# Reading a nanobody interface, side chain by side chain

The starting design is a 117-residue nanobody that sits against helices and loops of its target, an SGNH/GDSL hydrolase family protein. Every structure and outcome here is a computed prediction, untested by experiment.

Target: MIYTALGDSITFGENATSPAKAYPQLVVSSLNAANSRKVRGFVLARPGWSSHELLDAVLWQDSSMIHLSDVVSVWIGGVDLASTAISSLLTGKLQPDERLLSSYRANLNGILQQVRHLSRANLVCCTQYNPFPNSAAAGEWIGRLNRVTREVAVRHGAKVAPAHQWFEGRQAELIAGYKTGRLQDVLSGSLPIHPNNLGHRAIAEGLAPYIHPAPKPVKRHSVKRHSLKRHKR

Starting nanobody: QVQLAESGGGLVQPGGSLRLSCSASGGFGDIVLAGWYRQAPGKQRELVASILIDDGSVTNYADSVKGRFTISRDNVEKRVYLEMNNLKPEDTAVYYCNALDWSGGYWGQGTQVTVSS

Modelled complex:
């Protein structure tokens, strides 16, 4: 089985102490330990990628790992929110940006369309956790992003892995450099938004159940992976 | 990795002015937020001013420096400045440049500002 993880700094493994401690490799190791099937993992991610940069990568960079993939996970969108969040912090004004959410929707839709075009892989979209649980504004922006993620995922028959739930109530334990959980923590000269090693482990534990190949084609009686036509009427 | 270098510190009389400059190496346009911090002897490092690199009109100042200090950026030269006017003995500190990108936060080595008669 080939698993490819698409994303940004979180998928790249920022604040994991080595690549072996980042969630994509932890998922691979967990699945290999649990069964006799060999799992190989690939990562297409870079720190600082928004949904736009990930779409460009999937469209124009080497996508040979996607062609070979049995399962693809997508974790993106945190960077898309960052400029609005920082501007709100500096000005003291909440400025929701519907154009930002519309752009995120279009880019995520394009990413999933391209993965569907390139492969028969199962698709998994991850929601975003809230790194600032003591900021109501951060909670609202993350909630809106996650609604878009769920809506686009449903359109493409993708599963939704609820990463926001894995972190809820545990941000101080799971986030590198966590201080007060308020947006103002950024003004201390650090960016406390990435999972630490325990955070990557929590992601891998929650995500692993979603990482499986599509069911093999069967006649018309497959109940989990087939279209509305599984029981021709 | 970003490398930061401060300049423009020195000795000045009360009421005088200084301009601090911070240069950054590395990838162009990867810096999201930059700022100036200061640390006086025996005190904790404190924020002086911050600037959003994408929009240099988006700034923040400590209350103790509002109206006297101005942070700005030069996108062509990749520099961030702190104009310090009407300096007071209480402004005496080591001043540090800080920059944030998506990989972390980076600090300069600091420049001494001393305000005394």
């Amino acid at each position: 089985m080939i698993y490819t993880a698409l994303g940004d700094s979180i998928t790249f493994g920022e604040n994991a102490t080595s690549p072996a401690k980042a969630y994509p490799q932890l998922v691979v190791s967990s699945l290999n330990a649990a069964n006799s099937r060999k799992v190989r993992g690939f990562v297409l991610a870079r720190p600082g990628w928004s949904s736009h940069e990930l779409l460009d990568a999937v469209l124009w960079q080497d996508s040979s790992m996607i062609h070979l993939s049995d399962v693809v996970s997508v974790w993106i969108g945190g960077v898309d929110l960052a400029s609005t969040a920082i501007s709100s912090l500096l000005t003291g004004k909440l400025q929701p940006d519907e154009r930002l959410l519309s752009s995120y929707r279009a880019n995520l839709n394009g990413i999933l369309q391209q993965v569907r075009h390139l492969s028969r892989a199962n698709l998994v979209c991850c929601t975003q956790y809230n790194p600032f649980p003591n900021s109501a504004a951060a909670g609202e922006w993350i909630g809106r992003l996650n609604r878009v993620t769920r809506e686009v995922a449903v359109r493409h028959g993708a599963k939704v892995a609820p990463a926001h739930q894995w972190f809820e109530g545990r941000q101080a334990e799971l986030i590198a450099g966590y201080k007060t959980g308020r947006l103002q923590d950024v003004l201390s000269g650090s960016l406390p938004i990435h999972p630490n090693n325990l955070g990557h482990r929590a992601i891998a534990e929650g995500l692993a159940p979603y990482i499986h190949p599509a069911p093999k084609p069967v006649k018309r009686h497959s109940v989990k992976r087939h279209s509305l036509k599984r029981h021709k009427r | 990795q970003v490398q930061l270098a401060e300049s423009g510190g020195g000795l000045v009389q009360p009421g005088g002015s200084l301009r601090l400059s911070c240069s950054a190496s590395g990838g162009f346009g990867d810096i999201v937020l930059a700022g100036w911090y200061r640390q006086a002897p025996g005190k904790q490092r404190e924020l002086v001013a911050s600037i959003l690199i994408d929009d240099g009109s988006v700034t923040n100042y400590a209350d103790s420096v509002k109206g006297r200090f101005t942070i700005s950026r030069d996108n062509v030269e990749k520099r961030v400045y702190l104009e310090m006017n009407n300096l007071k003995p209480e402004d005496t500190a080591v001043y540090y440049c800080n920059a944030l990108d998506w990989s972390g936060g980076y600090w300069g080595q600091g420049t001494q500002v001393t305000v005394s008669s």

Numbering runs sequentially along each chain, without an antibody scheme. The binder's L33, L52, V58 and N60 cover a target helix bearing I86 and L90. Binder residues Y37, L47, N98, L100 and W107 gather around the target's L187–S190 stretch, with Y37 and N98 hydrogen-bonding to its backbone. W102, in the binder's CDR3 loop, occupies a pocket lined by target P47, G48, V79, A82, L191 and I193.

## CDR2 and the contact with target G189

### Round 1

Problem: The binder's L100, in CDR3, rests on target G189 and S190. Does L100Y favour or disfavour binding?

Solution: It strongly disfavours predicted binding, and no reliable pose emerges. Tyrosine's ring may fit poorly against this loop.

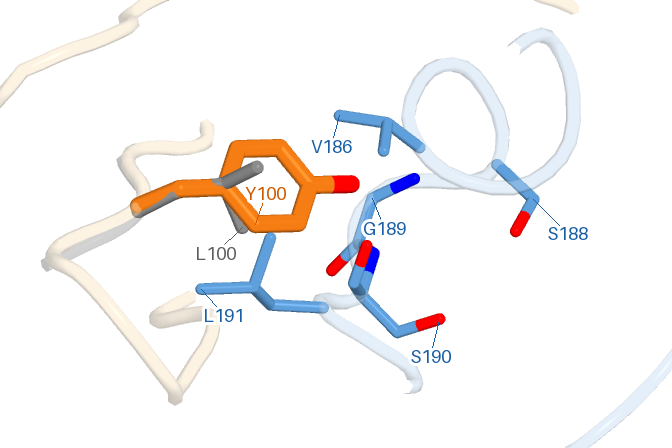
L100Y overlaid on the starting pose near target G189 and S190, with the old side chain gray, the new one orange and the target blue. Throughout, dashed lines are the polar contacts of just the one model drawn; the text follows the consensus of the predictions, so the two can differ.

### Round 2

Problem: The binder's L52, in CDR2, leans on target I86. Where does L52M stand relative to the running best?

Solution: Far behind in predicted binding, with its placement uncertain. Methionine is also hydrophobic, so leucine's branched shape may matter.

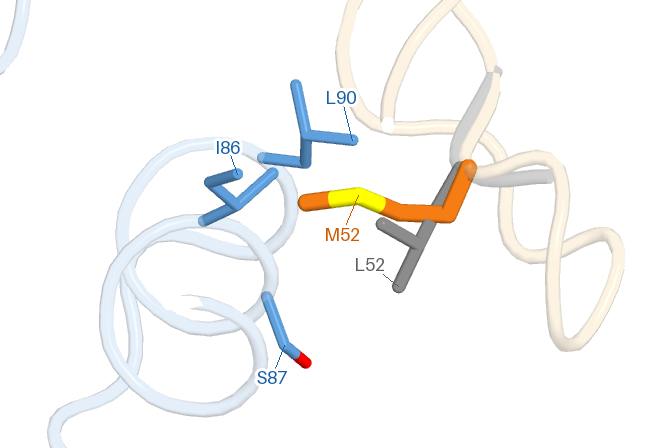
L52M overlaid on the starting pose beside target I86, S87 and L90.

### Round 3

Problem: Neighbouring binder residue I51 only grazes target L90. Would I51K bind less well than the running best?

Solution: Yes, much less well in the prediction, with no dependable pose. This position usually faces a nanobody's core, where a charge could disturb the fold.

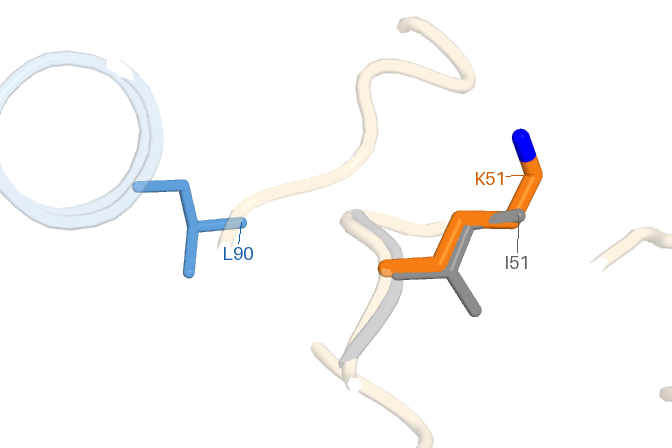
I51K overlaid on the starting pose near target L90.

### Round 4

Problem: L52A/L100E replaces the binder leucines touching target I86 and G189/S190. Is it a poorer binder?

Solution: Yes, it is predicted to be far poorer, and its position is unresolved. Lost hydrophobic contact or the added charge could be responsible; the pair does not separate them.

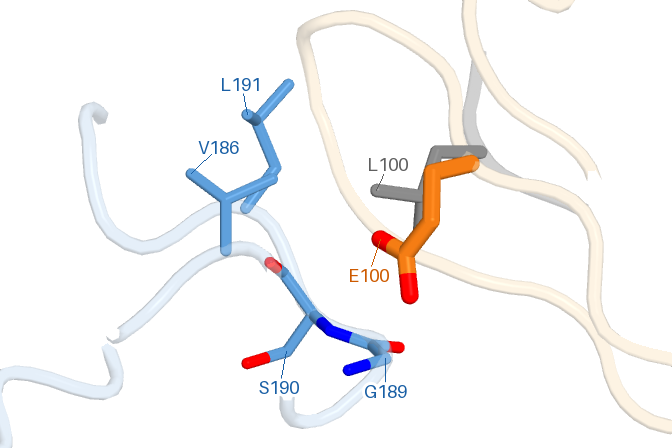
L100E overlaid on the starting pose near target G189, S190 and L191.

### Round 5

Problem: L100G removes the binder side chain lying against target G189 and S190. Would it make the binder better?

Solution: Probably not; it looks far worse and yields no trustworthy pose. Glycine may both leave a gap and loosen CDR3.

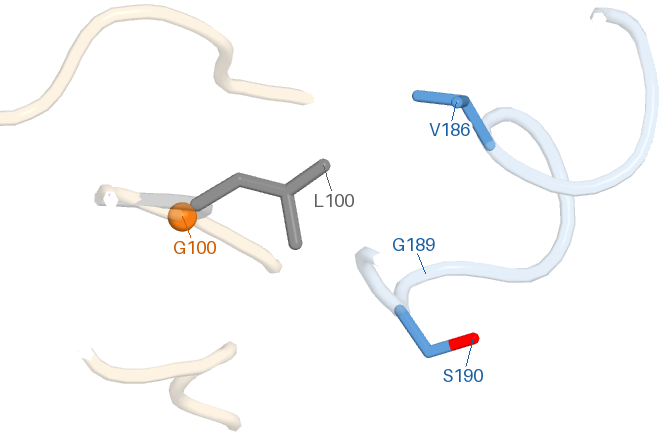
L100G overlaid on the starting pose near target V186, G189 and S190.

### Round 6

Problem: The binder's S50, in CDR2, brushes target L90 and L187, while its L100 meets G189 and S190. Would you keep S50R/L100W or drop it?

Solution: Drop it; predicted binding suffers badly, without a convincing pose. The larger side chains may crowd the interface, though neither can be blamed alone.

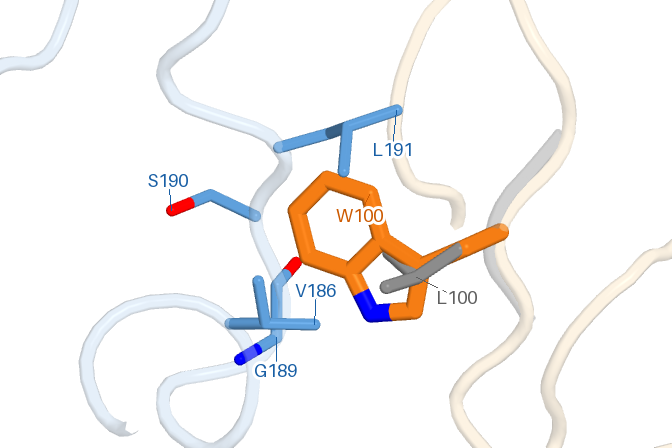
L100W overlaid on the starting pose near target G189, S190 and L191.

### Round 7

Problem: L100V shortens the binder side chain facing target G189 and S190. Does it favour or disfavour binding?

Solution: It disfavours predicted binding, less severely than the earlier replacements, though the pose remains uncertain. Valine may preserve part of leucine's fit. The start is still the running best.

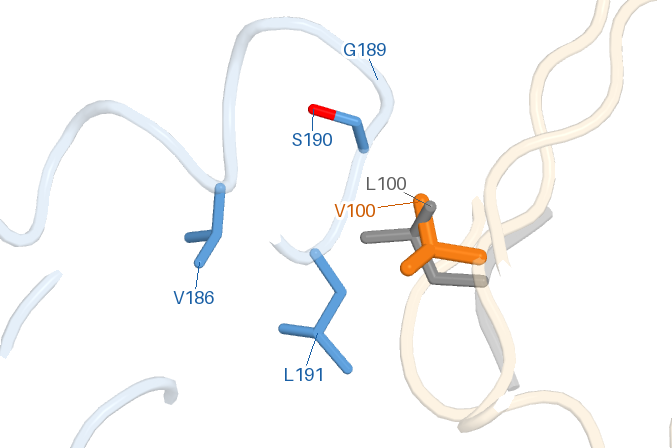
L100V beside target V186, G189, S190 and L191.

## CDR3, the pocket and its rim

### Round 8

Problem: The binder's G56, in CDR2, has no consistent target contact, while its W102 fills the pocket around target V79 and A82. Where does G56P/W102F stand?

Solution: Ahead in predicted binding, so it becomes the running best. F102 retains target G48, V79 and A82 and forms a backbone hydrogen bond to H194, though its other pocket contacts fade. P56 finds no steady partner, and binder L33 loses target L90. The smaller ring may seat better, or proline may stiffen CDR2.

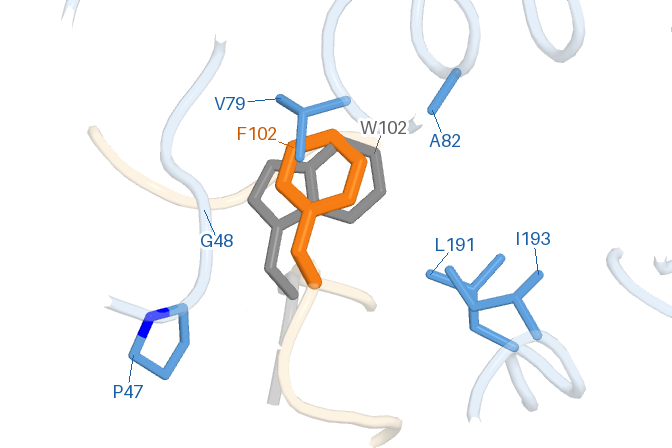
W102F among target P47, G48, V79, A82, L191 and I193.

### Round 9

Problem: The binder's D101 skims target L191. Would D101S bind less well?

Solution: No, it is predicted to bind better and is carried forward. Serine also only skims L191, but binder F102 gains contact with target I193. Removing a charge beside this hydrophobic pocket may help the loop settle.

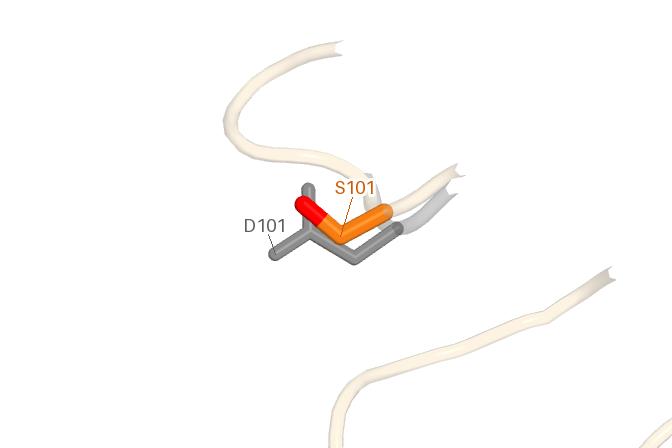
D101S, with no target residue close enough to draw.

### Round 10

Problem: Binder L52 now touches target I86 and S87, and binder F102 reaches G48, V79, A82, L191 and I193. Is L52N/F102L a poorer binder?

Solution: Yes, poorer in the prediction. N52 keeps target I86 and hydrogen-bonds to S87 and the S83 backbone, while L102 holds only V79, A82 and the H194 bond. Binder L33 regains target L90, but binder V32 loses I86 and binder D54 loses its bond to S83. The new hydrogen bonds apparently do not repay the losses, though neither mutation is isolated.

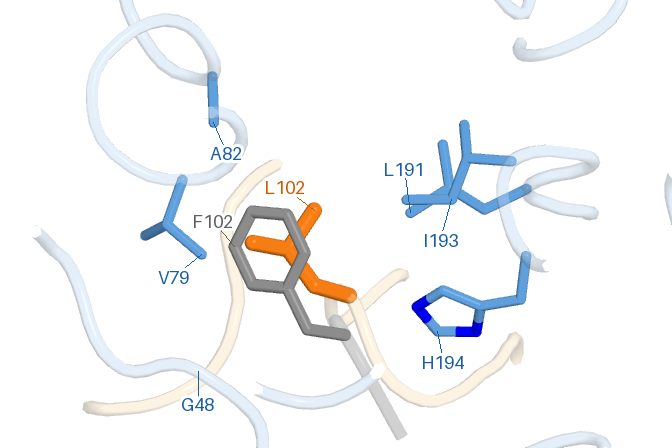
F102L among target G48, V79, A82, L191, I193 and H194.

### Round 11

Problem: The binder's S103 lightly touches target E14 and P47. Would S103R make the binder better?

Solution: Probably not; predicted binding looks unchanged, so serine stays. Arginine lies against both residues and forms a salt bridge with E14, perhaps offset by the cost of shedding water and immobilising a long side chain.

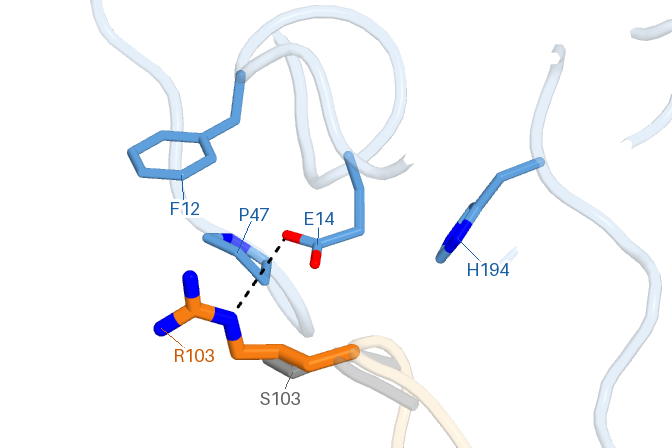
S103R near target F12, E14, P47 and H194.

## The target helix and neighbouring loops

### Round 12

Problem: The binder's V32, in CDR1, sits against target I86. Would you keep V32L or drop it?

Solution: Keep it; predicted binding improves, and it joins the running best. Leucine holds I86 and also reaches target A82, plausibly burying more of the helix's hydrophobic face.

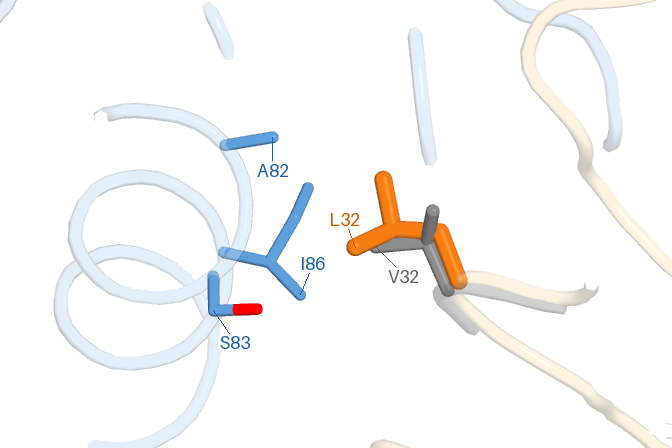
V32L beside target A82, S83 and I86.

### Round 13

Problem: L100T puts a small polar residue where the binder's leucine meets target G189 and S190. Does it favour or disfavour binding?

Solution: It disfavours predicted binding, even though threonine keeps those contacts, adds target L191 and hydrogen-bonds to the G189 backbone. The contacts alone do not explain the loss.

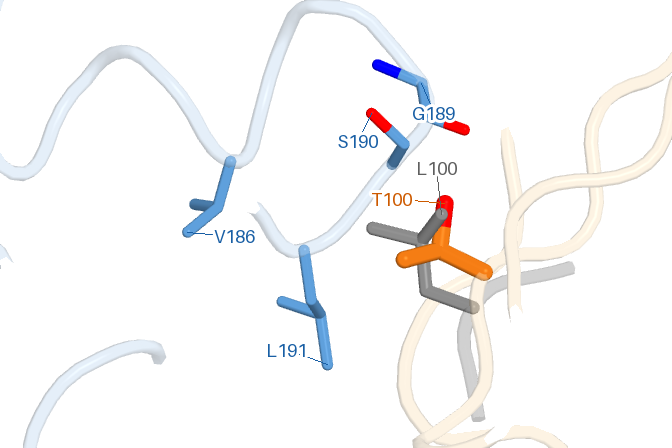
L100T beside target V186, G189, S190 and L191.

### Round 14

Problem: The binder's S50 still just reaches target L90 and L187. Where does S50D stand against the running best?

Solution: Far behind in predicted binding. Aspartate makes the same faint contacts, and binder Y37 gains packing against target G189. A likely cost is a charge stranded between leucines.

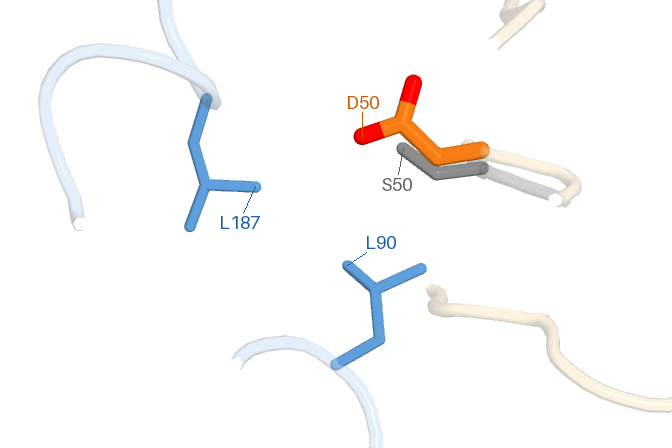
S50D near target L90 and L187.

### Round 15

Problem: With L32 in place, binder S103 still grazes target E14 and P47. Would S103R now bind less well?

Solution: No, about as well in the prediction, and serine stays again. The E14 salt bridge and the packing on both residues reappear without evident benefit.

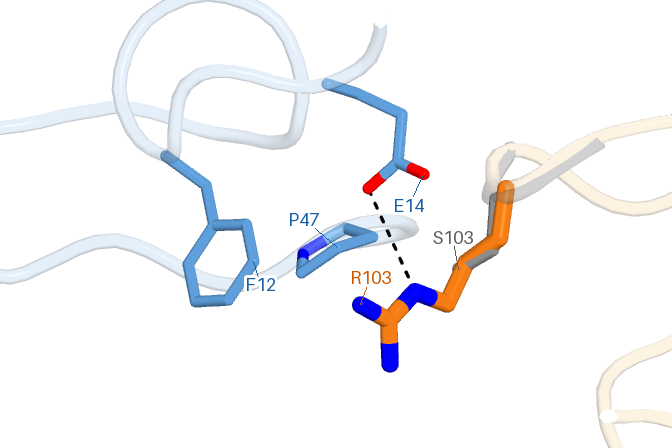
S103R near target F12, E14 and P47.

### Round 16

Problem: The binder's G105, in CDR3, makes glancing contact with target G189. Is G105A a poorer binder?

Solution: No, it is a better predicted binder and is kept. Alanine only brushes target G189 and S190, and binder F102 loses target L191, so contacts offer little explanation. Alanine may restrain the loop.

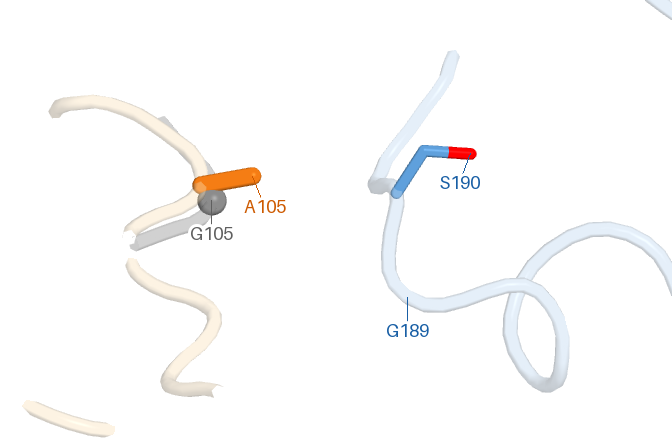
G105A beside target G189 and S190.

## What this target wants

The best design overall carries V32L/G56P/D101S/W102F/G105A. It is predicted to bind far better than the start, with a confidently modelled interface.

Final nanobody: QVQLAESGGGLVQPGGSLRLSCSASGGFGDILLAGWYRQAPGKQRELVASILIDDPSVTNYADSVKGRFTISRDNVEKRVYLEMNNLKPEDTAVYYCNALSFSGAYWGQGTQVTVSS

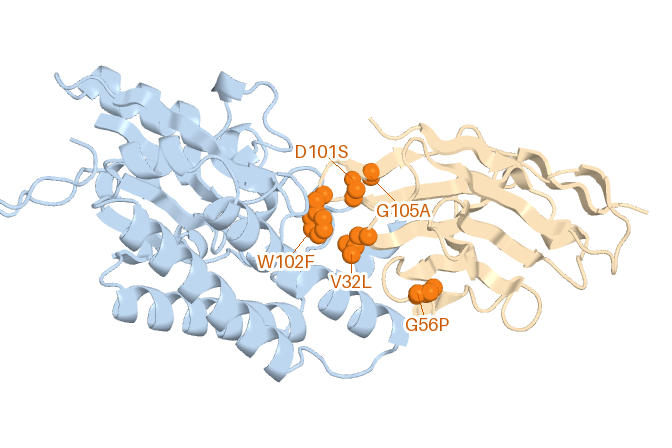
The final complex, with the target pale blue, the binder pale orange and the mutated side chains as orange spheres.

The predictions favour well-fitted hydrophobic side chains. Binder L32, L33, L52 and V58 cover the target helix from A82 to L90, helped by N60 and by D54's hydrogen bond to target S83. Phenylalanine at binder position 102 suits the pocket, although it is never tested alone.

Along the target's L187–S190 stretch, binder Y37 and N98 supply hydrogen bonds to the backbone, while L47, L100 and W107 supply packing. Leucine at 100 beats every alternative tried. Nearby in CDR3, the predictions prefer serine to aspartate at 101 and alanine to glycine at 105.

They argue against charges at binder positions 50 and 51 and against replacing L52 or L100. New polar contacts are not enough by themselves: even a salt bridge to target E14 leaves predicted binding about where it was.